Student: The target is the toxin component of a Bacillota toxin-antitoxin system: MLTDLFLAQLKQWAAEDPEITALLVVGSYARGTNKADSDLDLVILTSRKADMVKGPSFVARFGDVERQQTEEYGACTSVRAWYRDGREIEFGLVEPSWASVPLDSGTHRVLSDGYLVLADKEGLFTDLKL

The starting binder is a nanobody: QVQLQESGGGLVQPGGSLRLSCAASGLTSNNYDRSWYRQAPGKERELVATTTGGGGETQYADSVKGRFTISRDNAKNTVSLQMNSLKPEDTAVYYCNLEIITKIYYGEYWGQGTQVTVSS

Folding the sequences together gives this model.
């Protein structure tokens, strides 16, 4: 369910919000191994994570939200949204330091599993060696 | 923000029992793997017991099977190690370990350790 229209919506969101530093696809969609019922996994590098997780209202940009759930994993806050049209999307929110070099082993592992860059305003991923 | 606090270590005679506890703060999820490791003087740190996040499946080092039991309390975000029939070779610093592996995040956290001494 990662259509050209939805991709454009994600890229526009990142471009409009000055606090979003980068936006990545990870997981099965990044590898091209996704199935029809696969969730879409995103990592958002943002300097205002604490504000974005309040509500969070940004999920409504992408459709009519049926249910949402927030979980804390230390440095990562996961916002999962289930949309009325059947999409399931996980928004992983981290501070930009998540991608600071040298990469911690956790970040290295996530990126080594496969990623696609939808936005990267500071070139954090341009010359990244894994 | 993630902090682990171990407790329950001490001095005990051979054949005795101790219960170690590890409390986690800074997490709202309970879906993570929890382990106890130990390190005796001059030896490598070794895995003692693990309980998985989802199903709670347990695994034990051969040296502790039948004597040690790992358990968890998700409401209190704690993991415990019941140690029975203690032997001098169980003397070590015991460490709590938490491991979170998801598609979007990997994190590993260690406690400071608690000393267990089994001596007559």
């Amino acid at each position: 369910m990662l259509t050209d229209l939805f991709l454009a919506q994600l890229k526009q969101w990142a471009a409009e919000d000055p606090e979003i530093t980068a936006l990545l696809v990870v997981g099965s969609y990044a590898r091209g191994t996704n199935k029809a019922d696969s969730d879409l996994d995103l990592v958002i590098l943002t300097s205002r994570k604490a504000d974005m997780v309040k509500g969070p209202s940004f999920v409504a940009r992408f459709g009519d939200v049926e249910r949402q759930q927030t979980e804390e994993y230390g440095a990562c806050t996961s916002v999962r949204a289930w949309y009325r049209d059947g999409r399931e999307i996980e928004f992983g929110l981290v501070e930009p330091s998540w991608a600071s070099v040298p990469l911690d082993s956790g970040t290295h592992r996530v990126l080594s599993d496969g990623y696609l860059v939808l936005a990267d305003k500071e070139g954090l991923f341009t010359d990244l060696k894994l | 923000q993630v902090q682990l606090q171990e407790s329950g270590g001490g001095l005990v005679q051979p054949g005795g029992s101790l219960r170690l506890s590890c409390a986690a703060s800074g997490l709202t999820s309970n879906n993570y793997d929890r382990s106890w490791y130990r390190q005796a003087p001059g030896k490598e740190r070794e895995l003692v017991a693990t309980t998985t996040g989802g199903g709670g499946e347990t695994q034990y080092a051969d040296s502790v099977k039948g004597r040690f039991t790992i358990s968890r309390d998700n409401a209190k975000n704690t993991v415990s190690l019941q140690m029975n029939s203690l032997k001098p070779e169980d003397t070590a610093v015991y460490y709590c370990n938490l491991e979170i592996i998801t598609k979007i995040y990997y994190g590993e956290y260690w406690g400071q350790g608690t000393q267990v001494t089994v001596s007559s």

How does it sit on the toxin?

Tutor: All structures and outcomes here are computed predictions, and real binding may differ. Numbering runs sequentially along each chain, with no antibody scheme.

In the binder's CDR1 loop, Leu27 and Ser29 rest against target Tyr73, while Thr28 hydrogen-bonds to the backbone of target Glu72. In CDR3, Thr102 and Tyr105 also meet Tyr73. Binder Lys103 forms salt bridges with target Asp39 and Asp41, Ile104 lies against target Val43, Cys76 and Glu90, and Tyr106 touches target Gly106 and Arg109 on a helix.

Student: Binder Lys103 pairs with those aspartates. Is Lys103Arg predicted to make the nanobody stickier?

Tutor: No, about equally sticky in the prediction, so the starting design remains the incumbent, our best so far. Arginine touches Asp41 without the salt bridges, while binder Ile104 gains contact with target Asp41 and Tyr105 with target Ala75. These changes may offset each other.

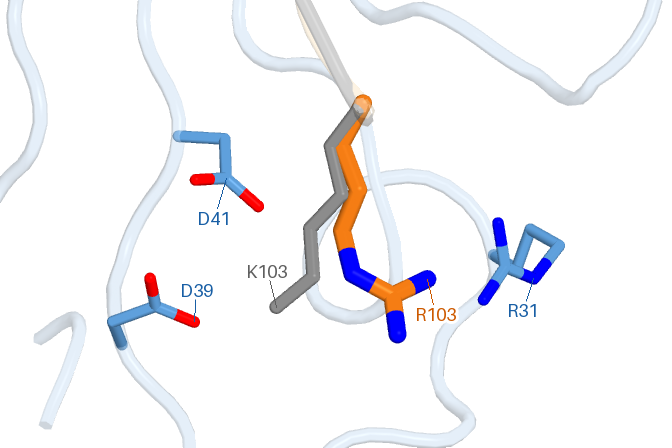
Lys103Arg near target Asp39 and Asp41, with the old side chain gray, the new one orange and target residues blue. In every panel, a dashed line is a polar contact in that particular model; only those that persist from model to model count as bonds in the text.

Student: Binder Tyr106 meets the helix, Ile100 grazes target Tyr73, and Tyr109 brushes target Tyr73 and Gly74. Do Ile100Phe, Tyr106Leu and Tyr109Leu together improve predicted recognition?

Tutor: No, predicted recognition worsens. The variant has no reliable placement, so I cannot single out a responsible mutation.

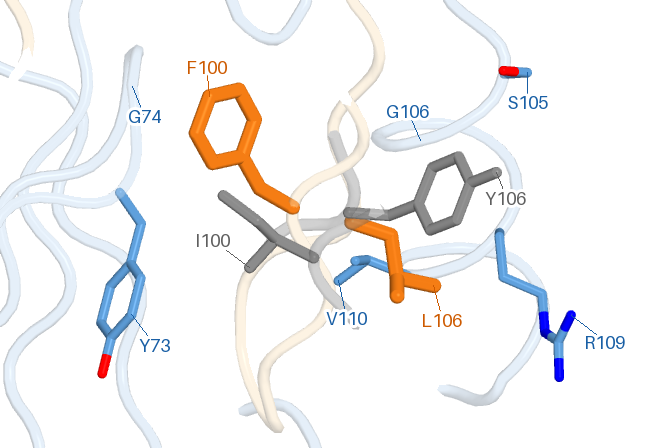
Tyr106Leu and Ile100Phe with target Tyr73, Gly106 and Arg109.

Student: Binder Leu27 leans on target Tyr73. Does Leu27Glu represent an improvement in modelled binding?

Tutor: No, a modelled regression, and leucine stays. The pose is uncertain, but a charged carboxylate probably suits the aromatic ring less well than leucine's hydrocarbon does.

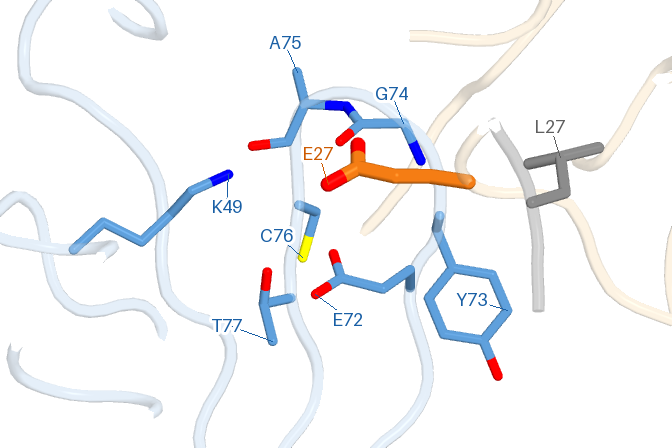
Leu27Glu, overlaid on the earlier design's pose, near target Glu72, Tyr73 and Gly74.

Student: Binder Thr102 also touches target Tyr73. Does Thr102Leu leave predicted affinity intact?

Tutor: No, predicted affinity actually increases greatly, making this the incumbent. Leucine keeps that contact, binder Ser29 gains a hydrogen bond to Tyr73, and Ile104 adds contacts with target Asp41 and Gly92. The longer, nonpolar side chain may cover the ring better and help seat both loops.

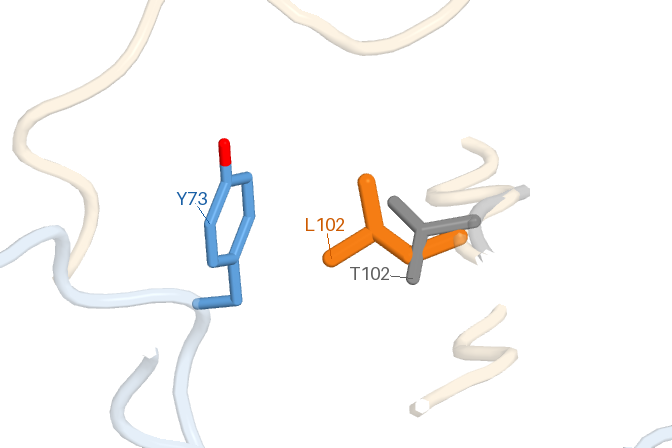
Thr102Leu beside target Tyr73.

Student: Binder Thr28 lies against target Glu72, hydrogen-bonding to its backbone through both side chain and backbone. Does Thr28Gln improve computed binding?

Tutor: Yes, computed binding improves, and Gln28 is carried forward. The side-chain hydrogen bond goes, but the packing and backbone bond persist, and binder Gly26 gains a backbone bond with target Gly74. Glutamine may let the two backbones align better.

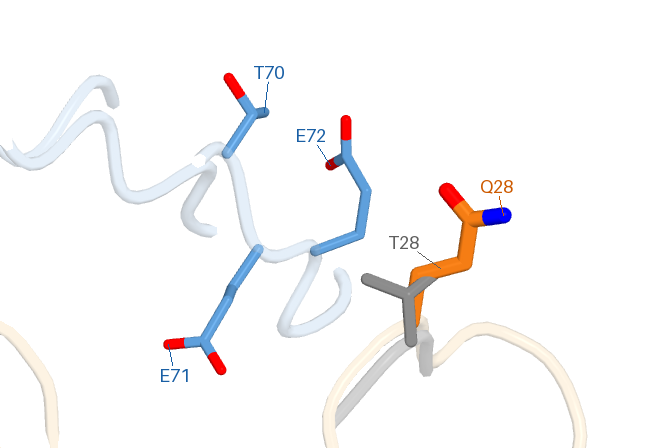
Thr28Gln alongside target Thr70, Glu71 and Glu72.

Student: Binder Ile104 now nestles among target Val43, Cys76, Ser78, Glu90 and Gly92. Up, down, or flat: predicted binding after Ile104Asn?

Tutor: Sharply down in the prediction, with no dependable pose. Asparagine is similar in size but polar, so burying it against these strands probably costs hydrogen bonds to water without replacing isoleucine's hydrophobic packing.

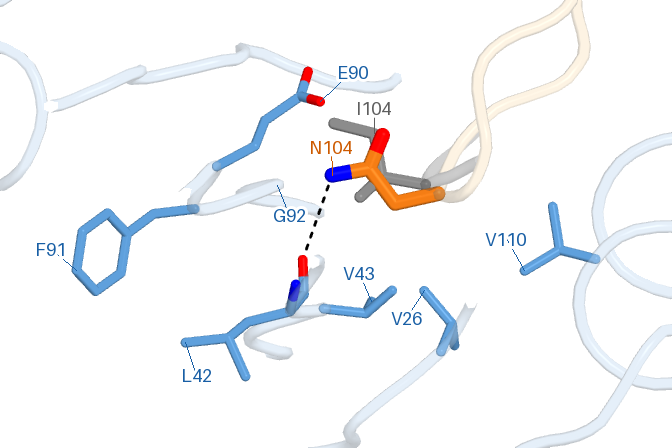
Ile104Asn among target Val43, Glu90 and Gly92.

Student: Back to binder Leu27, on target Tyr73. Is Leu27Trp expected to make the nanobody stickier?

Tutor: No, it is expected to be far less sticky, and its placement is unresolved. Since glutamate also loses here, the position seems to need moderate size as well as nonpolar character.

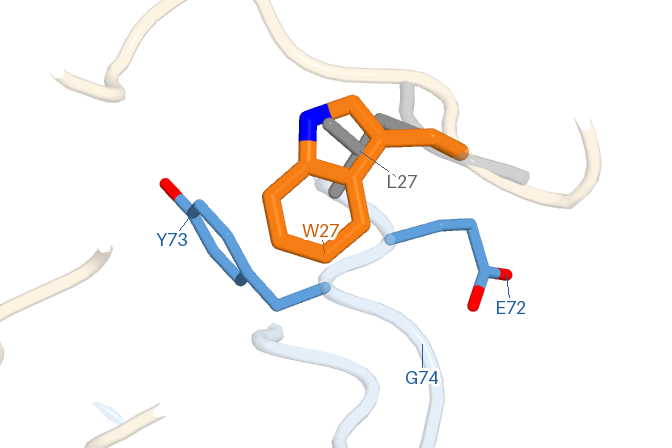
Leu27Trp near target Glu72, Tyr73 and Gly74.

Student: Binder Leu102 sits against target Tyr73 too. Does Leu102Ile confer better predicted recognition?

Tutor: No, predicted recognition worsens, so Leu102 stays. Isoleucine still touches Tyr73, and the contacts alone don't explain the loss. Like the original threonine, it branches next to the backbone, which may fit less well here.

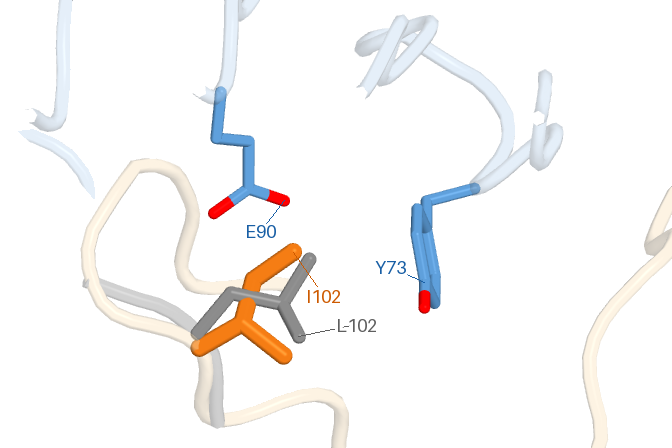
Leu102Ile with target Tyr73 and Glu90.

Student: Binder Ile101 only skims target Arg109. Is the Ile101Ala variant an improvement in modelled binding?

Tutor: No, modelled binding is neither better nor worse, and the incumbent keeps Ile101. Alanine makes no lasting contact. Binder Glu99 gains a salt bridge with Arg109, while Gly26 loses its bond to target Gly74, possibly an even trade.

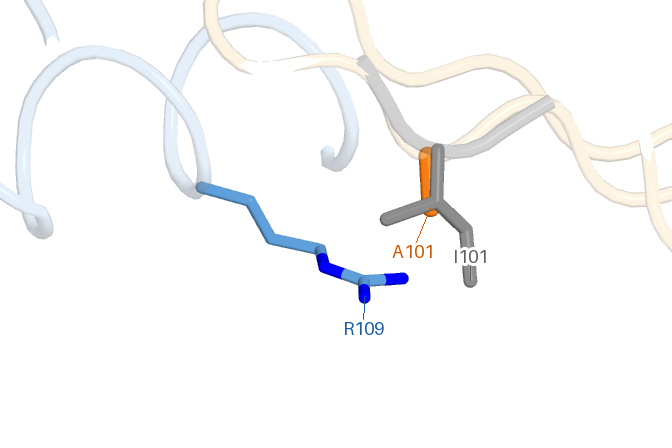
Ile101Ala beside target Arg109.

Student: Binder Ile100 touches target Tyr73, Lys103 pairs with the aspartates, and Ile104 occupies the patch around target Val43. Do Ile100Phe, Lys103Trp and Ile104Tyr leave predicted affinity intact?

Tutor: No, predicted affinity drops steeply, and no clear pose emerges. Tryptophan cannot form lysine's salt bridges, and the added rings may crowd the interface, but their effects cannot be separated.

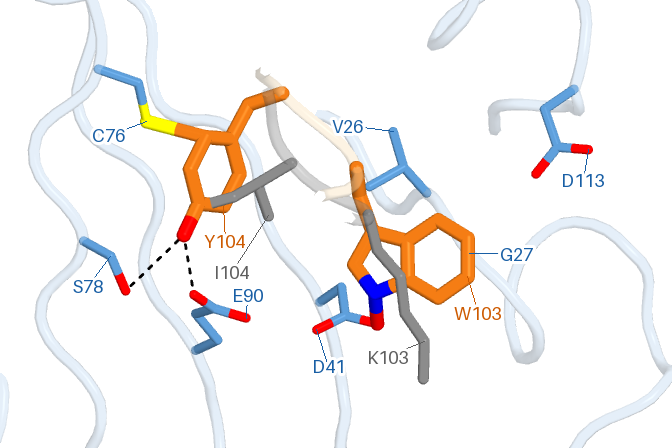
Ile104Tyr and Lys103Trp with target Asp41, Cys76, Ser78 and Glu90.

Student: Binder Ser29 touches and hydrogen-bonds to target Glu71 and Tyr73. Does Ser29Arg improve computed binding?

Tutor: No, it makes computed binding much worse. Arginine forms a salt bridge with Glu71, binder Gln28 also reaches Glu71, and Ile101 settles against target Arg109. However, serine's hydrogen bonds disappear, along with the backbone bonds from binder Gly26 and Gln28 and Leu27's contact with Tyr73. Accommodating the long side chain probably displaces CDR1, costing more than the salt bridge returns.

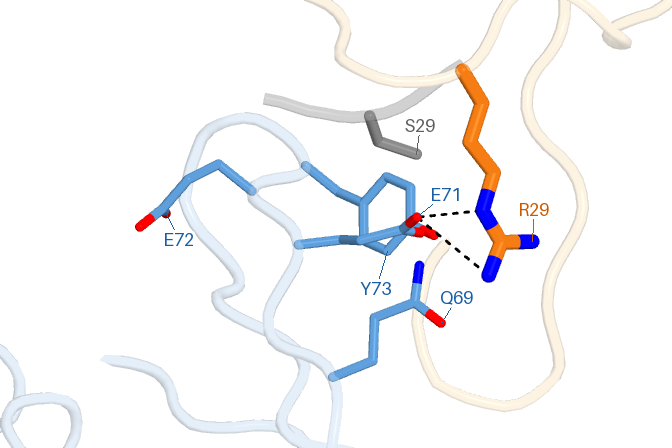
Ser29Arg near target Glu71, Glu72 and Tyr73.

Student: Binder Tyr106 rests on target Gly106 and Arg109. Up, down, or flat: expected binding after Tyr106Glu?

Tutor: Flat, by prediction, so the incumbent stands. Glutamate keeps both contacts, reaches target Val110 and forms a salt bridge with Arg109. The ring seems dispensable, and the new charge pair may only repay the cost of shedding water.

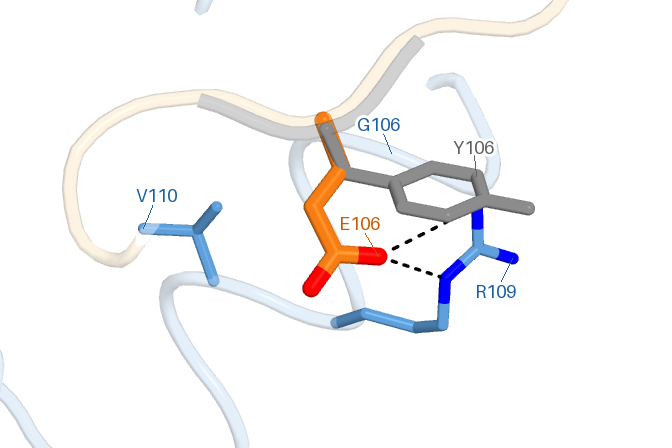
Tyr106Glu with target Gly106, Arg109 and Val110.

Student: Binder Arg34 has no steady target contact, Tyr105 meets target Tyr73, Ala75, Cys76 and Trp98, and Tyr106 remains on the helix. Are Arg34Met, Tyr105Phe and Tyr106Ser together predicted to make it stickier?

Tutor: Yes, stickier in the prediction, and all three enter the incumbent. Met34 likewise lacks steady contact, Phe105 keeps tyrosine's partners, and Ser106 touches only target Gly106. Binder Asn31 gains hydrogen bonds to target Glu71 and Tyr73, and Ile101 packs against target Arg109. Phenylalanine may suit its largely nonpolar surroundings, and serine may free some room, but no mutation can take individual credit.

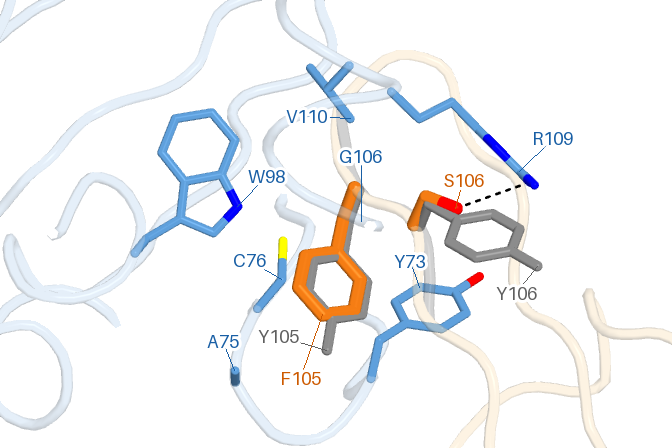
Tyr105Phe and Tyr106Ser with target Tyr73, Cys76, Trp98 and Gly106.

Student: Binder Ile104 contacts target Asp41 and Glu90, besides Val43, Cys76, Ser78 and Gly92. Does Ile104Lys confer improved modelled recognition?

Tutor: No, modelled recognition worsens greatly, leaving no trustworthy pose. Nearby acids do not guarantee a home for a positive charge. As with asparagine, the likely problem is a polar group where compact hydrophobic packing is needed.

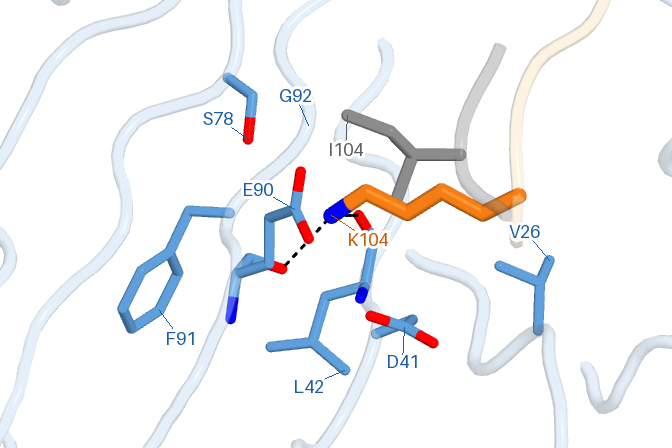
Ile104Lys among target Asp41, Ser78, Glu90 and Gly92.

Student: Binder Ser29 bonds to target Glu71 and Tyr73, Glu99 now pairs with target Arg109, and Lys103 with the aspartates. Does combining Ser29Lys, Glu99Tyr and Lys103Arg represent a predicted improvement?

Tutor: No, a large predicted regression, without a settled pose. Lys103Arg alone is roughly neutral in the starting design, so suspicion falls on lengthening residue 29 or removing Glu99's charge, though neither is isolated here.

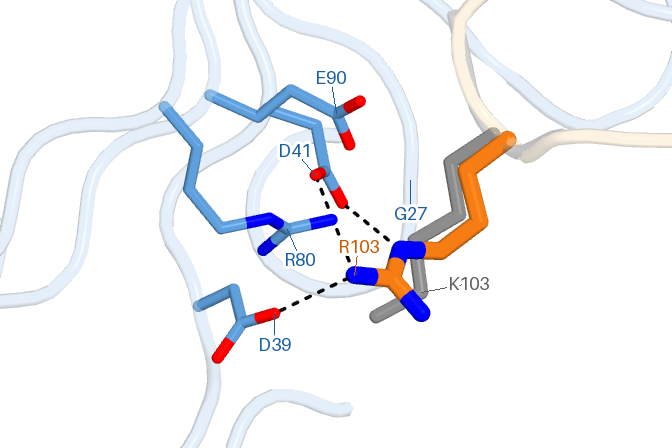
Lys103Arg near target Asp39, Asp41 and Glu90.

Student: Binder Phe105 lies against target Tyr73, Ala75, Cys76 and Trp98. Does Phe105Val leave computed affinity intact?

Tutor: No, computed affinity falls a long way. Valine keeps Tyr73 and Cys76 but loses Ala75 and Trp98, and binder Ile104 loses target Asp41. Valine appears too short to span a surface that either aromatic residue covers.

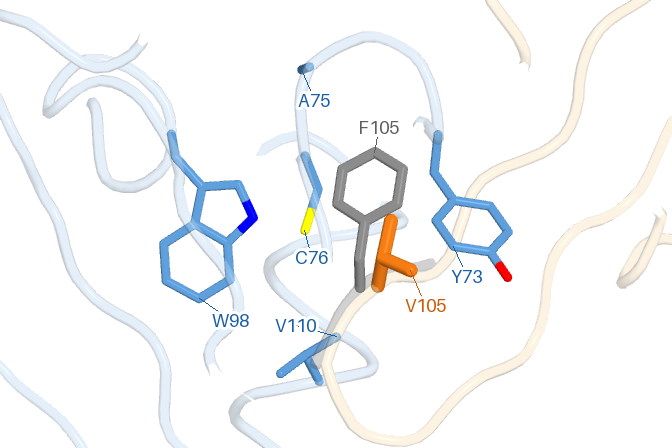
Phe105Val with target Tyr73, Ala75, Cys76 and Trp98.

Student: Binder Ser29 bonds to target Glu71 and Tyr73, Leu102 touches that same tyrosine, and Ser106 meets target Gly106. Do Ser29Gln, Leu102Met and Ser106Gln improve predicted binding?

Tutor: No, they make predicted binding far worse, and the pose is too uncertain to read contacts. A longer residue at 29 is again a plausible cause, but the other mutations may contribute.

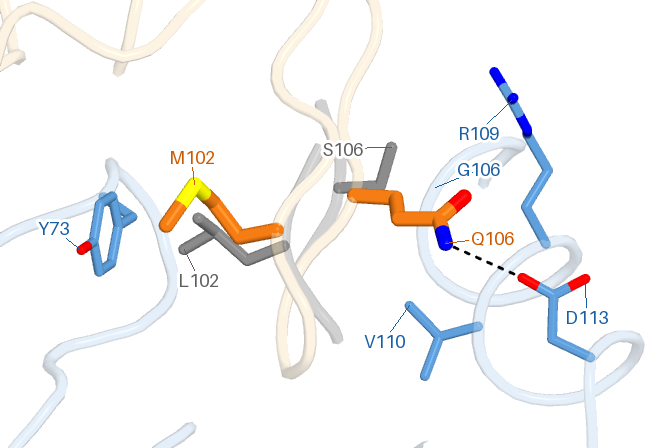
Ser106Gln and Leu102Met with target Tyr73, Gly106 and Arg109.

Student: Which design comes out best overall?

Tutor: The incumbent carrying Thr28Gln, Arg34Met, Thr102Leu, Tyr105Phe and Tyr106Ser. It is predicted to bind far better than the start, with a confidently modelled interface.

Its sequence is: QVQLQESGGGLVQPGGSLRLSCAASGLQSNNYDMSWYRQAPGKERELVATTTGGGGETQYADSVKGRFTISRDNAKNTVSLQMNSLKPEDTAVYYCNLEIILKIFSGEYWGQGTQVTVSS

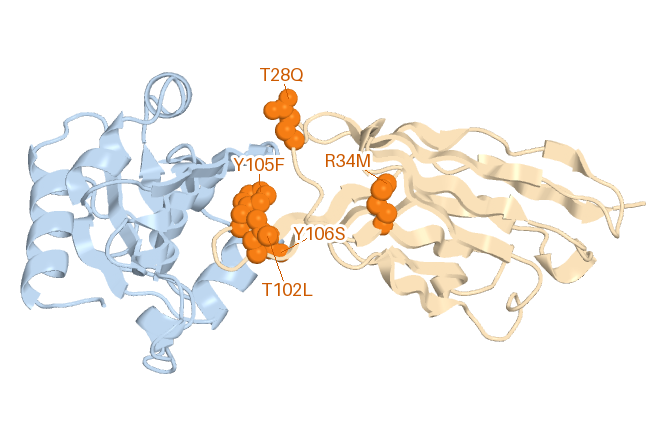
The final complex, with the target pale blue, the binder pale orange and side chains that differ from the start as orange spheres.

Student: What does this target want from a binder?

Tutor: The predictions favor surrounding target Tyr73 with both loops, using leucines at binder positions 27 and 102 and an aromatic ring at 105 that also reaches target Trp98. In CDR1, they favor backbone bonds from Gly26 and Gln28 to target Gly74 and Glu72, with small, polar Ser29 and Asn31 bonding to target Glu71 and Tyr73.

In CDR3, they favor hydrophobic Ile104 against the target's strands. Lys103 supplies salt bridges to the aspartates, although arginine fares similarly alone. Binder positions 101 and 106 look more tolerant.

The predictions argue against polar or charged residues at 104, long side chains at 29, glutamate or tryptophan at 27, branching next to the backbone at 102, and shrinking 105 to valine. Throughout, they favor preserving close packing and backbone pairing over simply adding a salt bridge.